# Reading mutations in a minibinder against VPS28

The target is the N-terminal domain of human vacuolar protein sorting-associated protein 28 homolog (VPS28).

Target sequence: APGNKPELYEEVKLYKNAREREKYDNMAELFAVVKTMQALEKAYIKDCVSPSEYTAACSRLLVQYKAAFRQVQGSEISSIDEFCRKFRLDCPLAMERIKEDRPITIKD

Starting minibinder: MVYKLRNFSEEYYELRIFKEYPDKKGKIYTLLDQVLVPKTASNKEKIISVFELKAAVKTYELFNN

This is the structural model for those sequences.
């Protein structure tokens, strides 16, 4: 029928409440940081970013990671490995950076 | 960032992600990206679609300014 079909343009509720939204917003940030770190590592391997640009970006992502993981960690998620399994996130290069807590370009 | 899910067709929802910008009397919302999500998708699959969409935006911003 012409005119109003609200269900065609109606927003569908994604979360049940504000607490659930906040939880998934925090998880979305953690997911995005890890996946972006993986993409940055690949770009460095392919010589698509300079070593200095890579180092700065990776360092910033590691800071963002620590903050994001703190917001997610709790009774449901106790480790980053558990998070990645739960949400089907396969980012081995990012996991190495997280474990070592440094860009690949920075040695101890 | 703000996520909105709406009916698109009988088979799909459309998931949209917006960036918020301050303005004199509130916020302006600019669409950054969108993806179709099958209506047969589980709740977990819909949540992962949100995660993937945010990740794509963050990755793009890293490499494109």
């Amino acid at each position: 029928a012409p005119g109003n079909k609200p269900e065609l343009y109606e927003e569908v509720k994604l979360y049940k409440n504000a607490r659930e939204r906040e939880k998934y917003d925090n998880m979305a940030e953690l997911f995005a940081v890890v996946k972006t770190m993986q993409a940055l590592e690949k770009a460095y391997i392919k010589d698509c970013v300079s070593p200095s640009e890579y180092t700065a970006a990776c360092s910033r992502l590691l800071v963002q990671y620590k903050a994001a993981f703190r917001q997610v960690q709790g009774s449901e998620i106790s480790s980053i490995d558990e998070f990645c399994r739960k949400f089907r996130l396969d980012c081995p290069l990012a996991m190495e950076r997280i474990k070592e807590d440094r860009p690949i370009t920075i040695k101890d | 960032m703000v996520y909105k899910l709406r009916n698109f067709s009988e088979e799909y929802y459309e998931l949209r992600i917006f960036k918020e910008y301050p303005d004199k009397k509130g916020k302006i919302y600019t669409l950054l990206d969108q993806v179709l999500v099958p209506k047969t998708a589980s709740n977990k699959e819909k949540i992962i679609s949100v995660f993937e969409l945010k990740a794509a935006v963050k990755t793009y911003e890293l490499f494109n300014n």

Every structure and outcome here is a computed prediction, not a laboratory measurement.

## A55S and F63V

Is predicted binding worse or better with the binder mutations A55S and F63V? Far worse. On the binder's helix, F63 rests against the target's A39, L40, A43 and V49, whereas V63 makes no lasting contact. The neighboring L62 also loses target L40. Serine at 55 keeps alanine's target partners, F31, A32 and K35.

Valine is probably too short to reach the hydrophobic patch, although a polar serine in a snug site could share the blame. The starting design remains the running best.

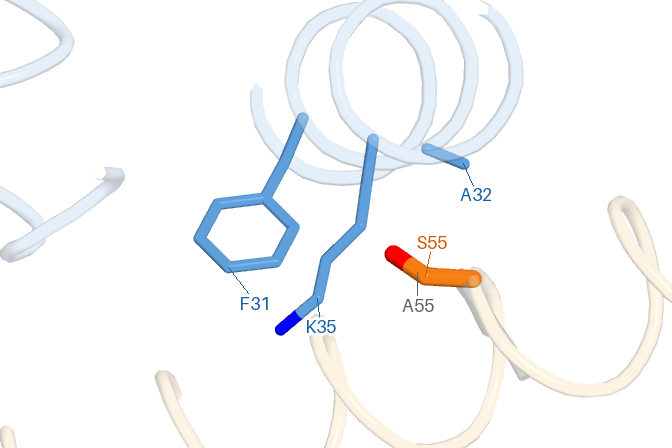
A55S beside target F31, A32 and K35, with the old side chain in gray, the new one in orange and target residues in blue. Only one of the repeated predictions is pictured each time, with dashes for its possible hydrogen bonds; the text counts only contacts that most of the models share.

## N7F and F51M

True or false: compared with the running best, N7F with F51M changes predicted binding very little. False; it deteriorates. In the binder's first strand, position 7 trades contact with target E7 for packing and a backbone hydrogen bond with target L8. On the helix, M51 keeps the target's M27, A28, F31 and F87 but lets go of Y24, and binder K54 loses its salt bridge to target E29. This mutant alone cannot show which mutation is responsible, and neither is kept.

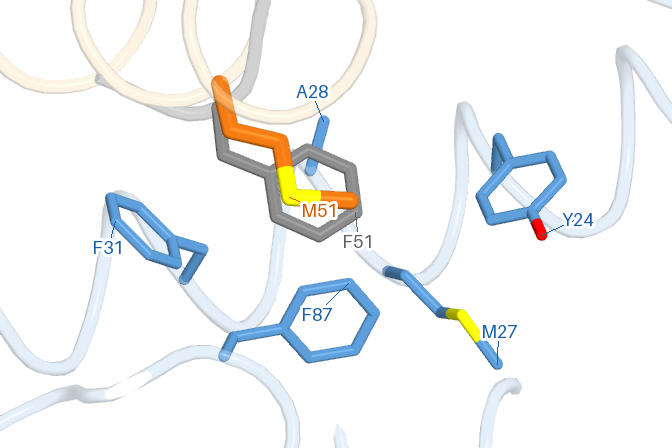
F51M with target Y24, M27, A28, F31 and F87.

## F51M

What's the likely effect of F51M by itself? Likely no real change in predicted binding, so F51 stays. Methionine again gives up target Y24 while holding the rest of the pocket, which suggests that a flexible hydrophobic chain can stand in for the ring. The previous loss therefore seems to come from N7F, or from the combination.

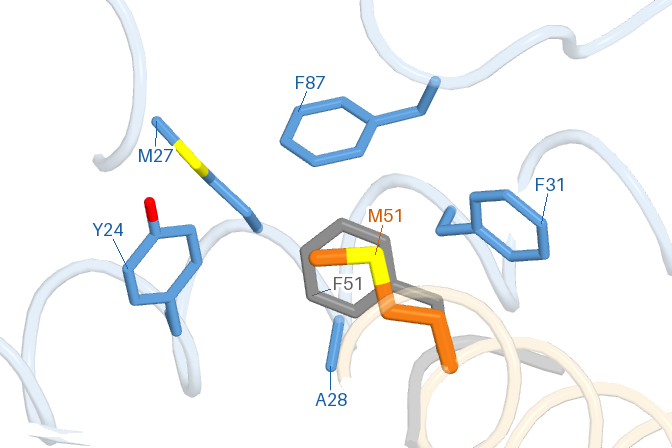
F51M among target Y24, M27, A28, F31 and F87.

## N43R

Does N43R improve complementarity with the target? Yes, predicted binding improves. On the binder's helix, N43 has no persistent partner. Arginine forms a hydrogen bond to the backbone of target L14 and a salt bridge with target E20, so its longer side chain plausibly spans a gap that asparagine cannot. This mutant becomes the running best.

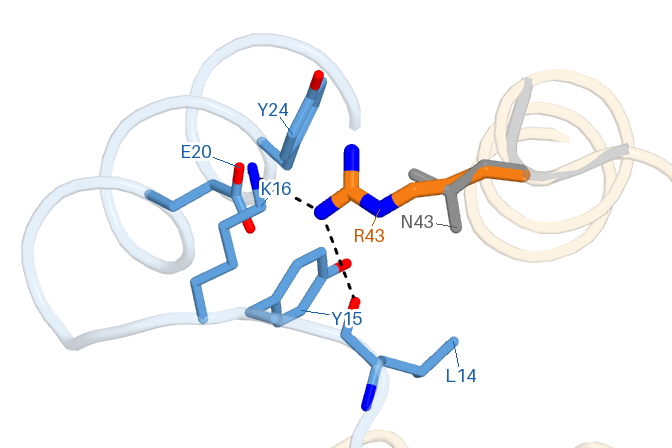
N43R near target L14, Y15, K16, E20 and Y24.

## E52W

Is binding expected to be worse or better with E52W? Worse. The binder's helical E52 lies against target F31 and K35 and pairs with the lysine's positive charge. Tryptophan touches the same residues but cannot make the salt bridge. Elsewhere, the backbone hydrogen bond between binder L5 and target V12 disappears. Extra bulk appears to be a poor exchange for a matched charge, and E52 stays.

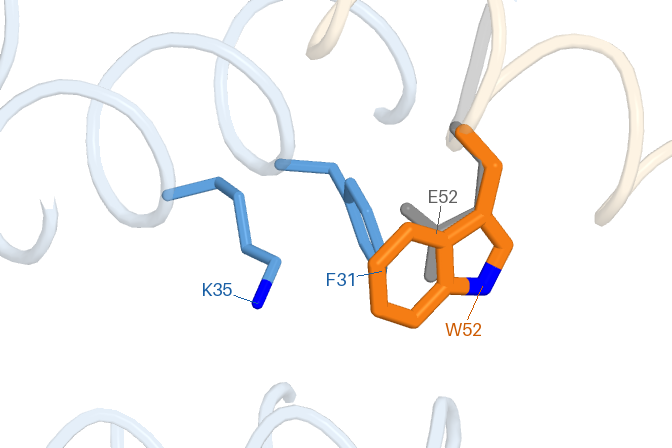
E52W beside target F31 and K35.

## I28E

True or false: I28E leaves predicted binding unchanged. False; it improves slightly. Position 28 lies in a binder loop, where neither isoleucine nor glutamate holds on to the target. Binder I47 gains contact with target Y15, but the contacts do not explain how the mutation helps. I28E joins the running best.

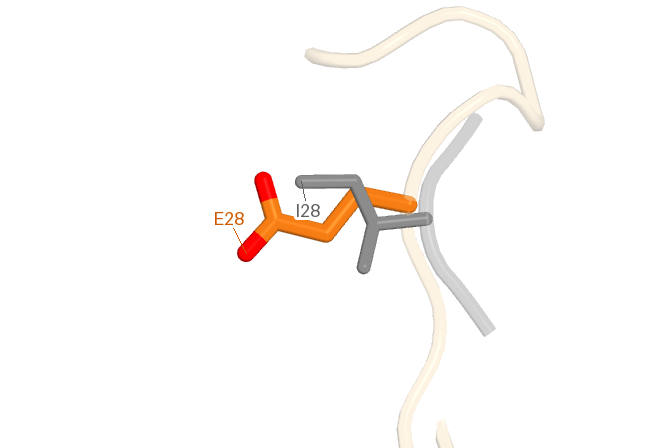
I28E, with no target residue close enough to draw.

## R6Y and V50A

What's the likely effect of R6Y with V50A? Likely a slight gain in predicted binding. In the binder's first strand, R6 only grazes target E10, E11 and V12, while tyrosine settles against target Y9 and E11. On the helix, V50 gives up target L14, and the smaller alanine just brushes target Y15. Binder Y3 now lies against both of those residues.

The new ring may seat the strand better, or alanine may make room for Y3. Neither mutation is tried alone, and both are carried forward.

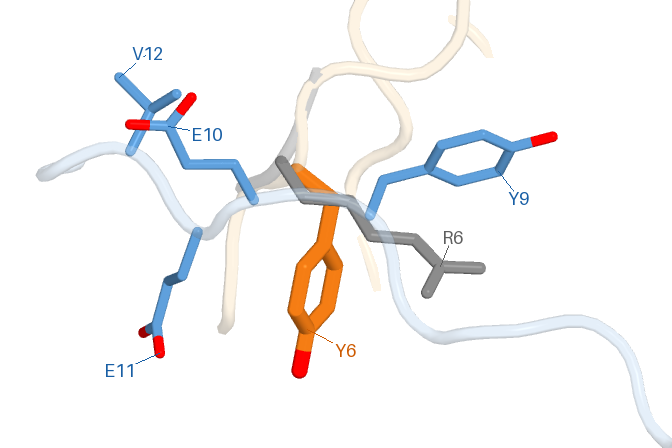
R6Y alongside target Y9, E10, E11 and V12.

## A55I and F63K

Do A55I and F63K improve the fit at the interface? No, predicted binding becomes much worse. Binder I55 still meets target F31, A32 and K35, but K63 leaves the patch formed by target A39, L40, A43 and V49. A charged side chain is a poor match for that nonpolar surface.

The parallel with F63V points to the loss of phenylalanine. Both mutants also alter position 55, however, and isoleucine may crowd it. Neither mutation is kept.

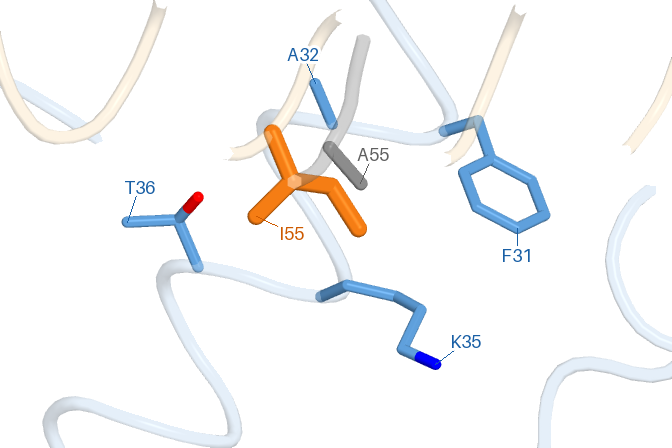
A55I with target F31, A32, K35 and T36.

## Y6F

Is modelled binding worse or better with Y6F? Neither; it is about the same. Phenylalanine on the binder's strand sits against target Y9 and E11 just as tyrosine does, suggesting that the ring supplies the contact and the hydroxyl adds little. The running best keeps Y6.

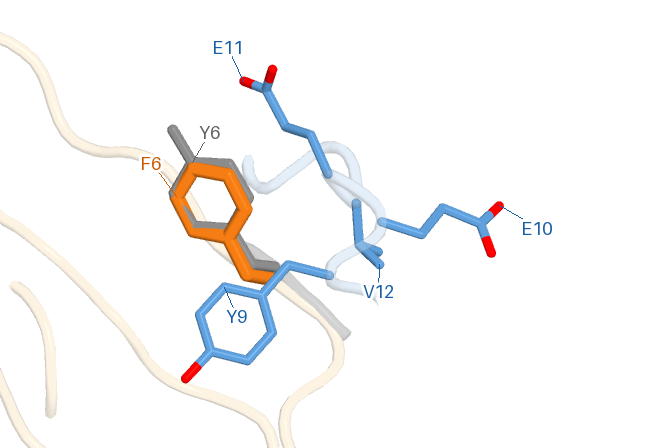
Y6F alongside target Y9, E10, E11 and V12.

## K58M

True or false: compared with the running best, K58M changes predicted binding very little. True. On the binder's helix, K58 makes a salt bridge with target E29 and a hydrogen bond to target Q64, while lying across the target's A32, V33 and T36. Methionine preserves only the packing. The polar links may be worth little once the cost of shedding water is paid. K58 stays.

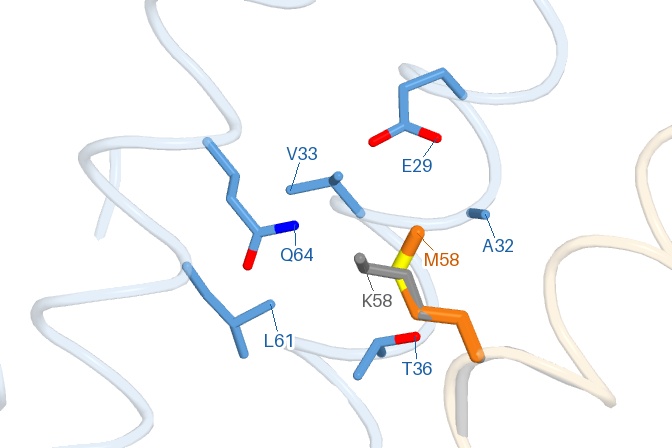
K58M among target E29, A32, V33, T36, L61 and Q64.

## R16E

What's the likely effect of R16E? Likely a loss in predicted binding. R16, in the binder's second strand, has no stable target contact, and glutamate adds a hydrogen bond to target Y9. However, binder K4 loses its packing and salt bridge with target E11, and binder Y3 loses target Y15. Reversing the charge may unsettle the strands beside this acidic stretch of the target, outweighing the new bond. R16 is retained.

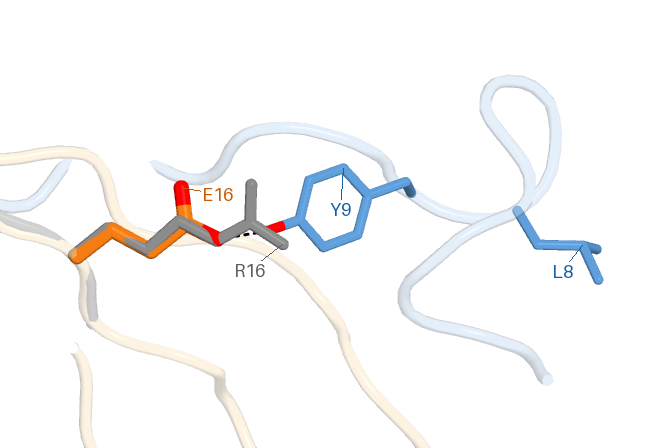
R16E near target L8 and Y9.

## R43Q and K58M

Do R43Q and K58M improve complementarity? No, predicted binding is essentially unchanged. Binder Q43 loses the salt bridge to target E20 but keeps the hydrogen bond to the backbone of target L14, and binder M58 again retains only its packing. Since K58M alone makes little difference, reaching that backbone may matter more at 43 than carrying a charge. The running best stands.

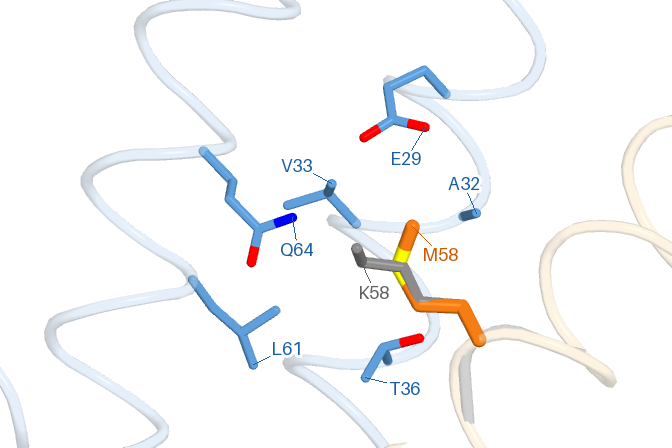
K58M with target E29, A32, V33, T36, L61 and Q64.

## A55G

Is computed binding worse or better with A55G? Neither; it hardly moves. Without its methyl group, this binder helix position stops packing against target F31, A32 and K35 and only skims target A32 and T36. The methyl therefore seems dispensable, though this does not show whether a larger group is harmless. A55 stays.

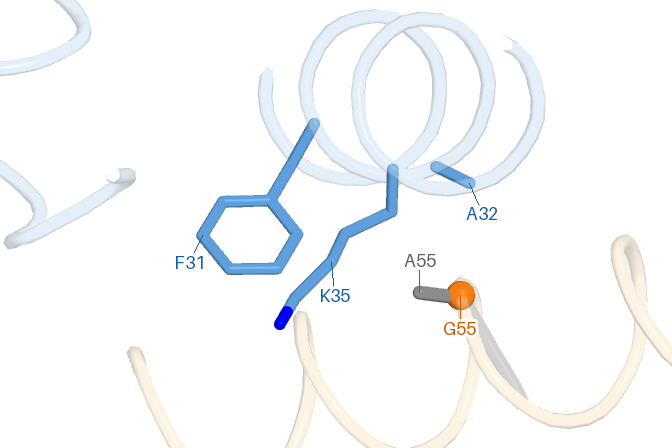
A55G beside target F31, A32 and K35.

## K54R

True or false: K54R makes little difference to predicted binding. True. Arginine on the binder's helix keeps lysine's contact with target A28 and its salt bridge with target E29, and adds a hydrogen bond to the backbone of target D25. Either long, positive side chain appears to serve, and K54 is kept.

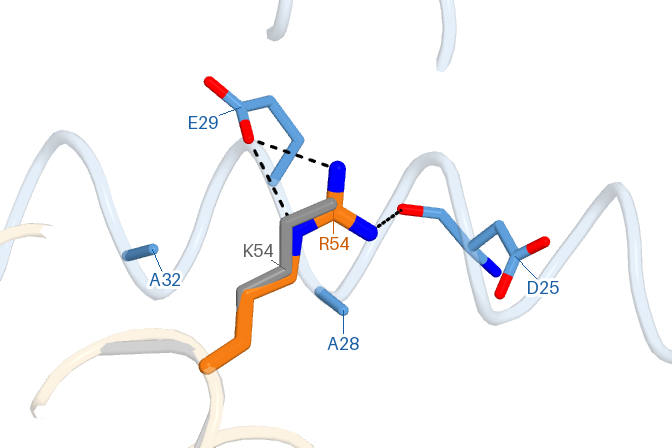
K54R with target D25, A28, E29 and A32.

## The overall best design

The best design carries R6Y, I28E, N43R and V50A. It is predicted to bind far better than the start, and its interface is modelled with confidence.

Final sequence: MVYKLYNFSEEYYELRIFKEYPDKKGKEYTLLDQVLVPKTASRKEKIISAFELKAAVKTYELFNN

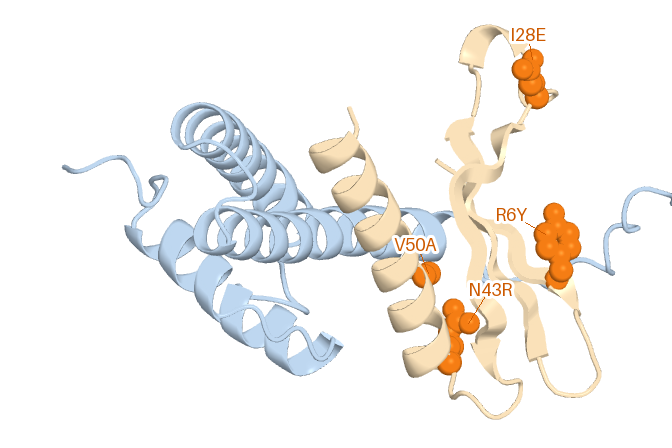
The final complex, with the target in pale blue, the binder in pale orange and the side chains that differ from the start as orange spheres.

## What VPS28 wants from a binder

The predictions favor a binder helix that lays hydrophobic side chains along the target's helices. Phenylalanine at binder 63, supported by L62, covers the patch around target L40. Binder 51 takes phenylalanine or methionine beside target F31 and F87, and binder 55 accepts alanine or glycine.

Around that core, they favor glutamate at binder 52 facing target K35, and lysine or arginine at 54 facing target E29. Binder 58 suits a long side chain, lysine or methionine. At binder 43, a long hydrogen-bond donor, arginine or apparently glutamine, reaches the backbone of target L14.

The binder's first strand adds backbone pairing between its L5 and target V12, and a salt bridge between its K4 and target E11. An aromatic ring at binder 6 together with alanine at 50 is mildly favored, as is glutamate at 28.

The predictions argue against tryptophan at binder 52, glutamate at 16 and probably phenylalanine at 7. The largest predicted losses come from putting a short or charged residue at 63 while also enlarging 55.